Side-chain changes at the interface between a nanobody and the copper chaperone PCu(A)C

A methionine, lying in a strand among other methionines and a nearby histidine, was the most distinctive residue of the site. The target was the copper chaperone PCu(A)C from Idiomarina, and the binder was a nanobody of 116 residues. All structures and binding changes described here were predicted by a computational model, and none was observed experimentally.

Target sequence: MRTLLAGIFTLLMTSTVYADVVTFSEGWARESIPGAENGAAYGKLANPSQEVLIIKGVSGSVADKVEVHTHVMTDGMMSMQQVKALELPPNEQITFEPGSYHFMLFGLLSPLKSGQSFDLQLHFTNGETQPVTIRVK

Starting nanobody: QLQLVESGGGLVQAGGSLRLSCTASGSVDLMGWFRQGPGKEREFVAYIIIVRGETYYADSVKGRFTISRDNAKNTLYLQMNSLKSEDTAVYYCAAFSDLLGYGEVWGKGTRVTVSS

A model of the two together, with the target as the first chain:
């Protein structure tokens, strides 16, 4: 009398794995100087695809705001400017390095300390988002 | 605070040479030379991206001026050869740091006078 098979209802959890849009390597940042509210991060971006990729923004929990900046000479004046749309043509690399392209970290939530790591999120015009890892030196 | 100290200005005859120096008191990512002639706007002369040693020149000075840097002394140089009267100006050292966000620091300038 009564063999109860307990049916286990298995909820299928689908995992979404985001493929990298660009190749990012050698991510680093300088340790904060005393009293600094801002930071800068660097690395190498490569576009392995056959499409022009456009980074329209960057974010990260390390700071209030993250922007791509570079130095521009205009009308005989040097200035640091935001790059609001960074184009990365097929099979090209852009090196982020001191005095050139960099991720500007505005309003650090805490000072960057040597040995820490943090992620930034790259936002592309195609709607994709990609994490990139930065190591504080 | 980051400070820049220029030296090496003076009076020189046309065709002559001068070397300007600029010492930075702290870490910088980009350094350059700018100049302001009498009654003119400040104009770009040359700059160097420190990490790779890449140099850039205004067309008016290419082949005559050489920018260089001694990293151990944190000092920028401008070797000025084949000087012309048009090169008469106050020469300013400028430095930029990514950490400052958008700030540049300027030296007080050093005067170069090229006589004919």
């Amino acid at each position: 009398m009564r063999t109860l098979l307990a049916g286990i209802f298995t909820l299928l959890m689908t995992s979404t794995v985001y493929a990298d849009v660009v190749t990012f390597s050698e991510g680093w940042a300088r340790e904060s100087i005393p009293g600094a509210e801002n930071g800068a991060a660097y690395g190498k971006l490569a576009n392995p695809s056959q499409e022009v990729l456009i980074i329209k923004g960057v974010s990260g929990s390390v700071a209030d705001k993250v922007e791509v900046h570079t130095h521009v000479m205009t009308d005989g004046m040097m200035s640091m400017q935001q790059v609001k749309a960074l184009e990365l043509p097929p099979n090209e690399q852009i090196t982020f390095e001191p005095g050139s392209y960099h991720f500007m970290l505005f309003g650090l939530l805490s000072p960057l300390k040597s040995g820490q790591s943090f992620d930034l999120q790259l936002h592309f015009t195609n709607g994709e988002t990609q994490p990139v890892t930065i190591r504080v030196k | 605070q980051l400070q820049l100290v220029e030296s090496g200005g003076g009076l020189v005859q046309a065709g002559g040479s001068l070397r300007l120096s600029c010492t930075a008191s702290g870490s910088v990512d980009l350094m350059g030379w700018f100049r302001q002639g009498p009654g003119k706007e400040r104009e770009f002369v040359a700059y160097i991206i420190i990490v790779r040693g890449e140099t850039y020149y205004a067309d008016s000075v290419k082949g005559r001026f050489t920018i260089s840097r001694d990293n151990a002394k944190n000092t920028l140089y401008l070797q000025m050869n084949s000087l012309k009267s048009e090169d008469t100006a106050v020469y300013y050292c400028a430095a930029f740091s990514d950490l400052l966000g958008y700030g540049e620091v300027w030296g007080k300038g050093t005067r170069v006078t090229v006589s004919s």

Numbering runs sequentially along each chain rather than by an antibody scheme, and residues belong to the binder unless assigned to the target. In the starting complex, that methionine, target Met78, lay against the binder's Leu30, Tyr47 and Phe96. Asp29 and Arg52 formed salt bridges with target Arg30 and Glu97, respectively.

(1) With Asp98Glu + Leu99Tyr, affinity for the target was predicted to decrease. Asp98 had hydrogen-bonded to target Tyr42, His71 and the Gly99 backbone, while Leu99 had rested on target Gly39. The variant could not be placed reliably. A longer acid may have misaligned the hydrogen bonds, or the tyrosine may have lacked room. The starting design was retained.

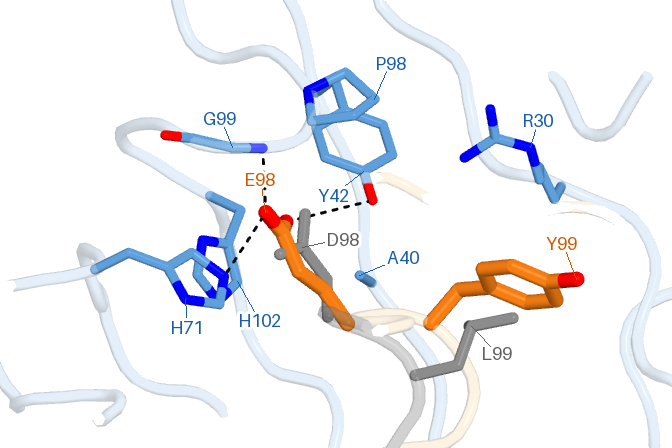
Asp98Glu + Leu99Tyr near target Tyr42, His71, Gly99 and His102, with old side chains in gray, new ones in orange and target residues in blue. Dashes in these pictures mark polar contacts in a single prediction; the text goes by what most predictions agree on, which may be fewer bonds.

(2) Phe96Leu favored binding in the model. Phenylalanine had contacted target His71 and Met78, whereas leucine lay along target Met78, Ser79 and Met80, suggesting that a smaller aliphatic group fitted this methionine-rich strand better than a rigid ring. Elsewhere, Phe34 reached target Met77 and Tyr102 hydrogen-bonded to target Glu67, although Phe44 and Tyr47 parted from target Gly76 and Met78, respectively. The change was carried forward.

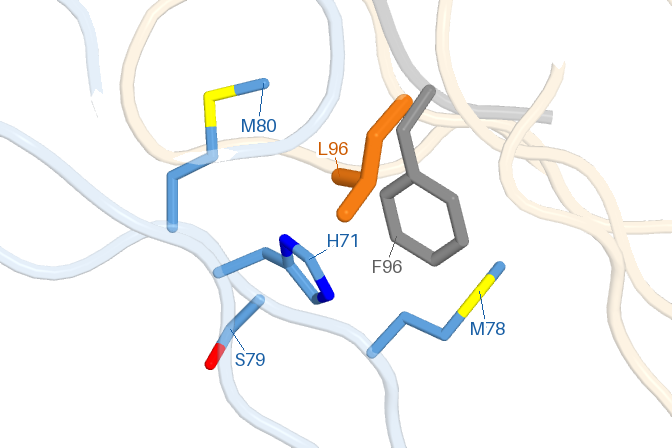
Phe96Leu beside target His71, Met78, Ser79 and Met80.

(3) The predicted consequence of Gly101Thr + Glu104Asp was greatly weakened binding, and the pair was dropped. Gly101 had only grazed target Met80 and Met104, as Glu104 had target Met77 and Met78. Such marginal contacts did not explain the loss, and no dependable complex emerged. The loop possibly needed a backbone conformation that glycine adopts more readily than threonine.

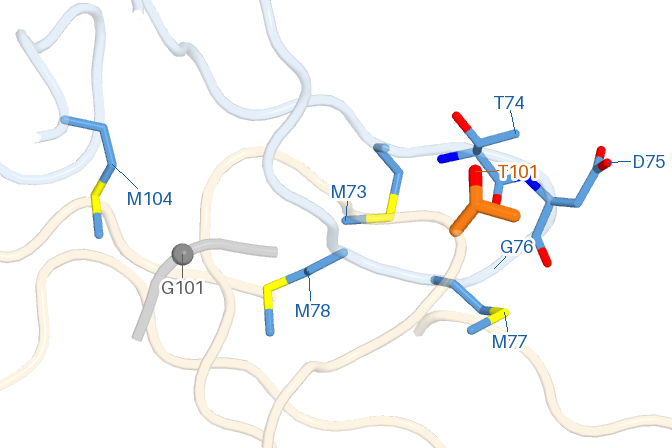
Gly101Thr, with the variant laid onto the earlier design's pose, near target Met73 to Met78 and Met104.

(4) According to the model, binding after Leu30His + Tyr102Trp fell far below that of the best design so far. Leu30 had packed against target His71 and Met78, and Tyr102 had hydrogen-bonded to target Glu67 and His69 while touching target Phe106. The new contacts were uncertain. Histidine brought polarity to a nonpolar contact, and tryptophan replaced the phenol with a bulkier ring system, so either could have been responsible. Neither was kept.

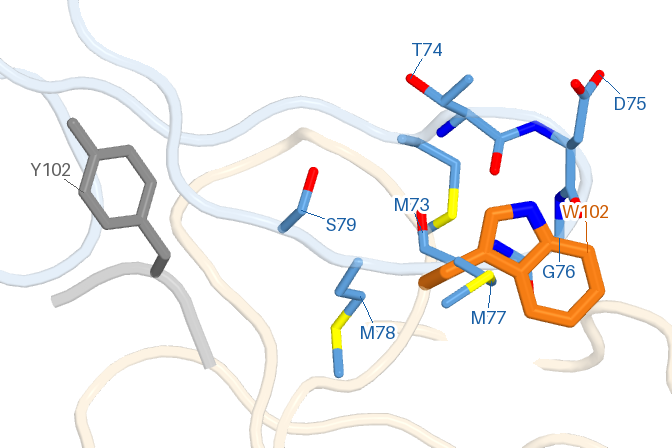
Tyr102Trp, with the variant superposed on the earlier design's pose, near target Met73 to Ser79.

(5) In the event of Ala94Met + Ser97Trp, affinity was expected to decrease sharply. Ala94 had lain at the edge of target Met78, and Ser97 just within reach of target Arg30 and Met80. Both replacements added considerable bulk, which made crowding plausible, although the model gave no trustworthy arrangement in which to check it. Design 2 remained the best so far.

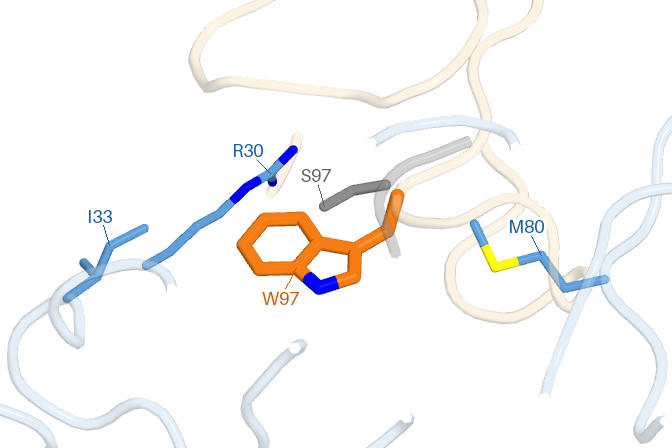
Ser97Trp, with the variant laid onto the earlier design's pose, beside target Arg30, Ile33 and Met80.

(6) Tyr102Asn had an essentially neutral influence on predicted binding and was not adopted. The hydrogen bonds to target Glu67 and His69 disappeared, as did packing against target His69 and Phe106, and the asparagine merely brushed target Met80. The tyrosine's contacts thus appeared to be worth little overall, perhaps because its hydrogen bonds only replaced those otherwise made with water.

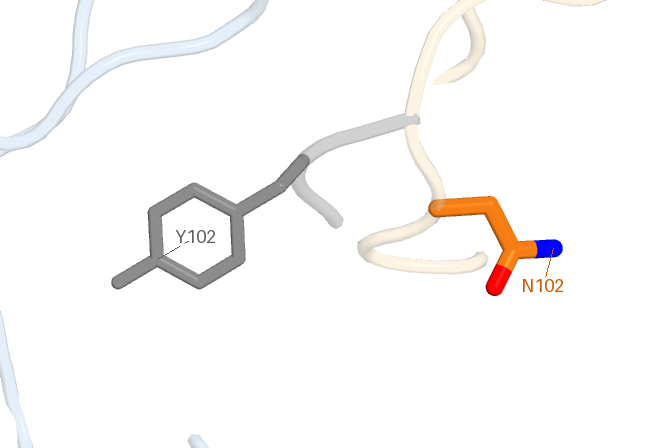
Tyr102Asn, with the old binder laid onto the new pose and no target residue close enough to be drawn.

(7) The computed consequence of Leu99Gly + Glu104Ala was strengthened binding. The binder's new Gly99 gave up leucine's packing on target Gly39 and only skimmed that region. Ala104 settled against target Met78, which the glutamate had scarcely reached, and a methyl group plausibly suited methionine better than a carboxylate. Arg42 gained a hydrogen bond to the backbone of target Gly76, while Tyr102 lost its bond to target Glu67 and its packing on target His69. Both changes were carried forward, their separate contributions unresolved.

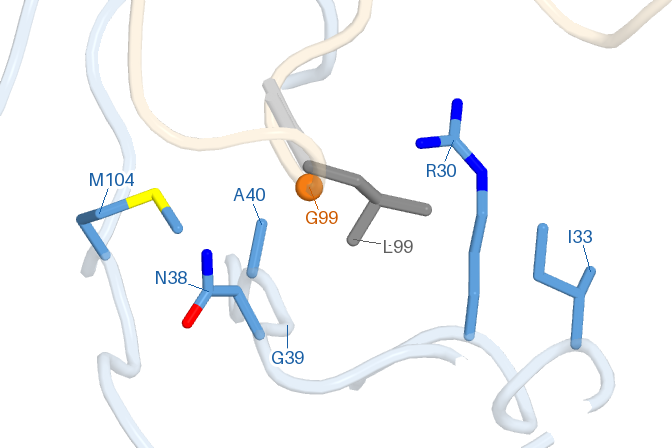
Leu99Gly near target Asn38, Gly39, Ala40 and Met104.

(8) After Tyr47Thr + Ile49Thr, modelled binding moved steeply downward from design 7. Tyr47 had leaned on target Met73, and Ile49 on target Gly99. Threonine is smaller than either and more polar than isoleucine, so the pair probably removed useful packing surface, although no reliable pose was available to show this. The changes were discarded.

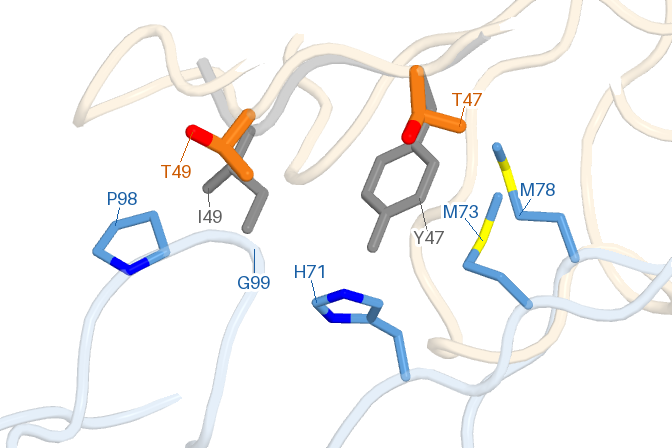
Tyr47Thr + Ile49Thr, with the variant placed on the earlier design's pose, near target His71, Met73, Met78, Pro98 and Gly99.

(9) With Tyr47Pro + Leu96Ile, affinity was predicted to decrease greatly, and design 7 stood. Tyr47 had contacted target Met73, and Leu96 target His71, Met78 and Ser79, but their replacements could not be located with confidence. Proline lacks a backbone amide hydrogen and may have disturbed the binder's strand, while isoleucine branches closer to the backbone than leucine and may have packed differently.

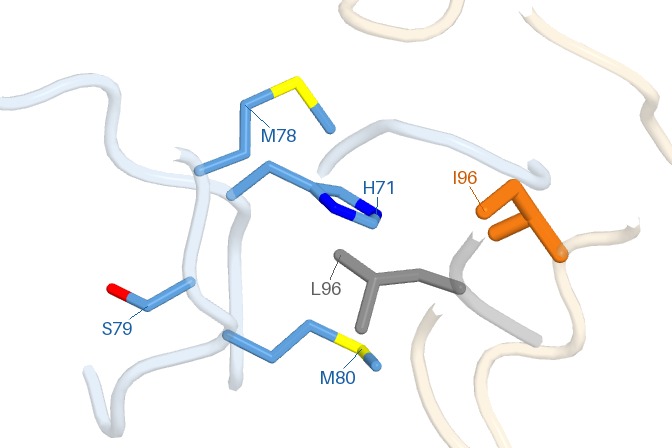
Leu96Ile beside target His71, Met78, Ser79 and Met80.

(10) Leu30Val + Leu100Glu favored binding in the calculation. Leu30 had touched target His71, Met73 and Met78, whereas the shorter valine sat against target Gly99. Position 100 lost a backbone hydrogen bond to target Asn38, and its glutamate hardly reached target Met104. Tyr102, however, regained its packing on target His69 and formed a main-chain hydrogen bond with the backbone of target Met80. The benefit may therefore have come from a resettling of the loops. The pair was kept, giving the best design so far.

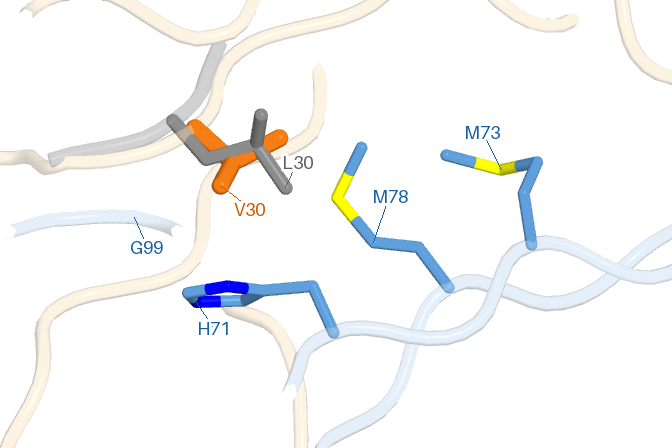
Leu30Val among target His71, Met73, Met78 and Gly99.

(11) The predicted consequence of Ser97Arg was preserved binding. Serine had made no persistent contact, and arginine placed its positive charge near that of target Arg30. Any repulsion was apparently small or offset, perhaps because long, flexible side chains can turn toward solvent. The change was not taken up.

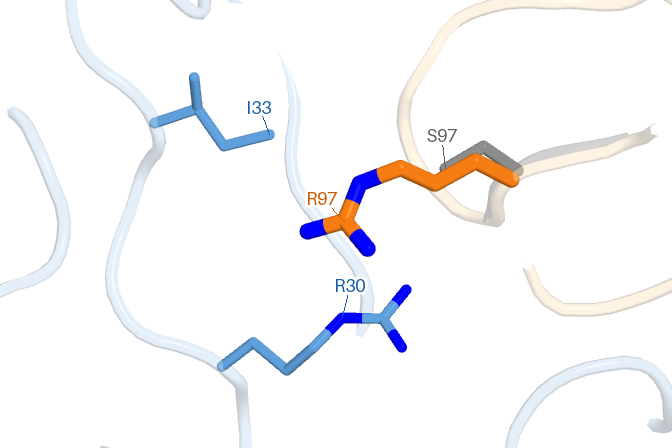
Ser97Arg beside target Arg30 and Ile33.

(12) Per the model, binding after Val51Gly moved downward relative to design 10. Valine had packed against target Glu97 and Pro98, and glycine kept no steady hold on the target. Val30 gained contact with target Met73, and Arg52 a hydrogen bond to the backbone of target Pro98, but these did not compensate. This isolated change suggested that the valine mattered, through its packing or by restraining the loop, and valine was retained.

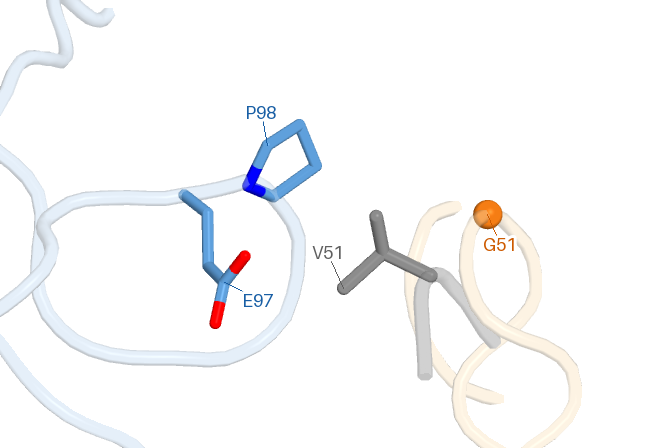
Val51Gly beside target Glu97 and Pro98.

(13) In the event of Arg52His + Asp98Ser, affinity was expected to drop severely. Arg52 had formed the salt bridge with target Glu97. Asp98 had hydrogen-bonded to target Tyr42 and the backbone of target Gly99, while lying against target Pro98 and His102. No convincing complex was obtained, but the shorter, largely uncharged replacements probably could not sustain these polar interactions. Both were set aside.

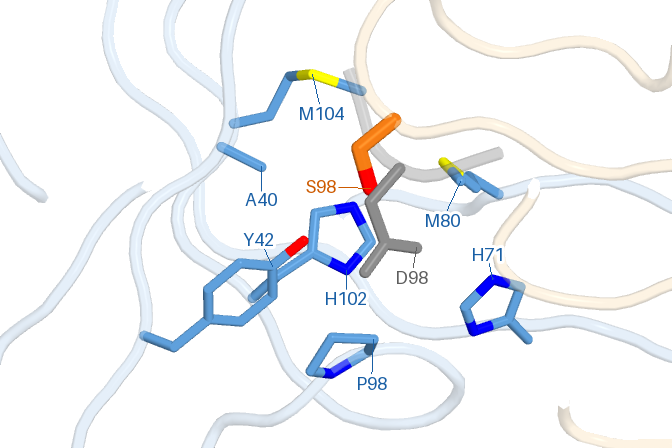
Asp98Ser among target Tyr42, His71, Pro98 and His102.

(14) Ser97Arg + Gly103Asn favored predicted binding and became the best design so far. Arg97 made only glancing contact with target Arg30, Ile33 and Met80, and position 103 had no stable contact before or after, so the contacts did not explain the gain. Since Ser97Arg alone had been neutral on the same background, Asn103 presumably contributed, by itself or with the arginine, perhaps by shaping the loop.

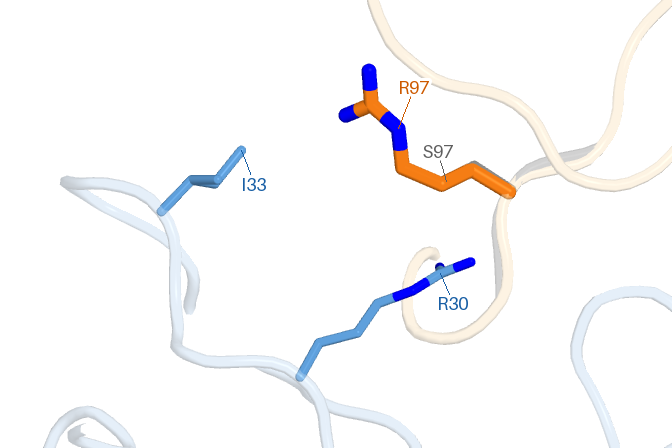
Ser97Arg near target Arg30 and Ile33.

(15) The modelled consequence of Tyr47Pro + Val51Ala was much weaker binding, and the pair was rejected. By this stage Tyr47 both hydrogen-bonded to and packed against target His71, besides touching target Met73, and proline preserved only the methionine contact. Ala51 lost valine's packing on target Glu97 and scarcely met target Pro98. Ile49 also left target His71, although Asp98 gained a hydrogen bond to it. Both replacements seemed too short to fill the space they inherited.

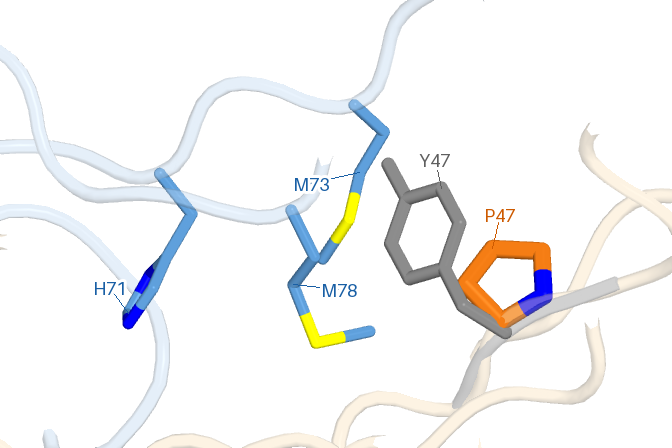
Tyr47Pro beside target His71, Met73 and Met78.

(16) After Met31Glu, computed binding moved neither appreciably up nor down from design 14. Methionine and glutamate alike only brushed target Met78, which suggested that the position was too peripheral to the interface for the added charge to matter. Methionine was kept.

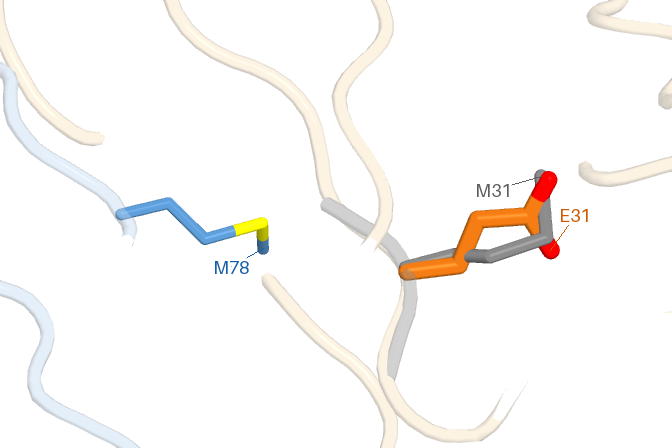
Met31Glu near target Met78.

(17) With Tyr47Leu + Ala95Met, affinity was predicted to decrease greatly, and neither change was retained. Leucine still touched target Met73 but lost tyrosine's hydrogen bond and packing with target His71. Position 95 remained at the fringe of target Met78. Val51 slipped off target Pro98, and new contacts by Val30, Phe44 and Asp98 did not offset the losses. Losing the histidine contact was a likely cause, although Met95 could also have strained the binder internally.

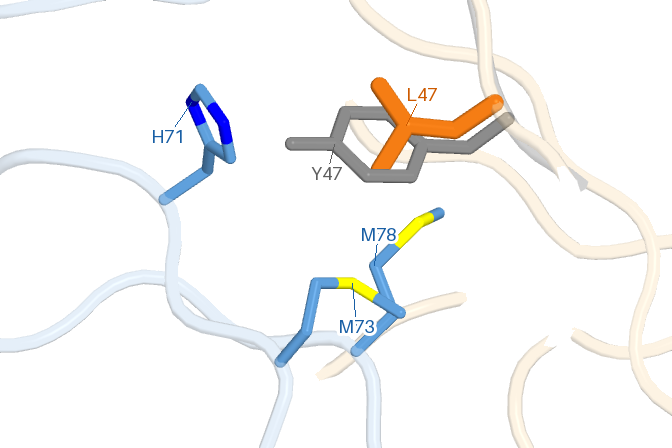
Tyr47Leu beside target His71, Met73 and Met78.

Design 14 was the best overall and was predicted to bind far better than the starting nanobody, with a confidently modelled interface. It carried Leu30Val + Phe96Leu + Ser97Arg + Leu99Gly + Leu100Glu + Gly103Asn + Glu104Ala.

Final nanobody: QLQLVESGGGLVQAGGSLRLSCTASGSVDVMGWFRQGPGKEREFVAYIIIVRGETYYADSVKGRFTISRDNAKNTLYLQMNSLKSEDTAVYYCAALRDGEGYNAVWGKGTRVTVSS

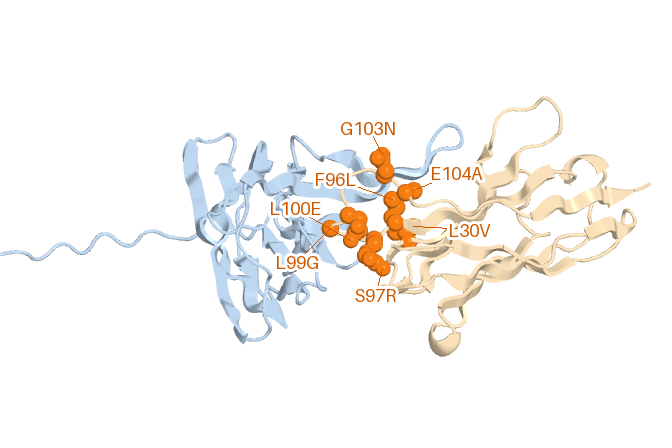
The whole final complex, with the target in pale blue, the binder in pale orange and the side chains that differ from the start as orange spheres.

The predictions favored a binder that covered target Met78 and its neighbors with nonpolar side chains, namely Phe34, Ala94, Leu96 and Ala104. Of these, only the advantage of leucine over phenylalanine at position 96 was shown in isolation. Val30 and Ile49 lay against target His71 and Gly99, and Val51, which was preferred to glycine, covered target Glu97 and Pro98. Tyrosine appeared to suit position 47, where it reached both target His71 and Met73. Every design that replaced it fared far worse, though each also carried a second change.

Around this packing, the favored designs kept Asp29 opposite target Arg30, Arg52 opposite target Glu97, and the short acid Asp98 bonded to target Tyr42 and the backbone of target Gly99. Positions 31 and 102 each tolerated a polar substitution, and position 97 accepted arginine. The predictions argued against removing the side chain at position 51 and, on the weaker evidence of paired changes, against shortening Tyr47, altering Asp98 or Arg52, replacing Gly101, or adding bulk at Ala94 and Ala95.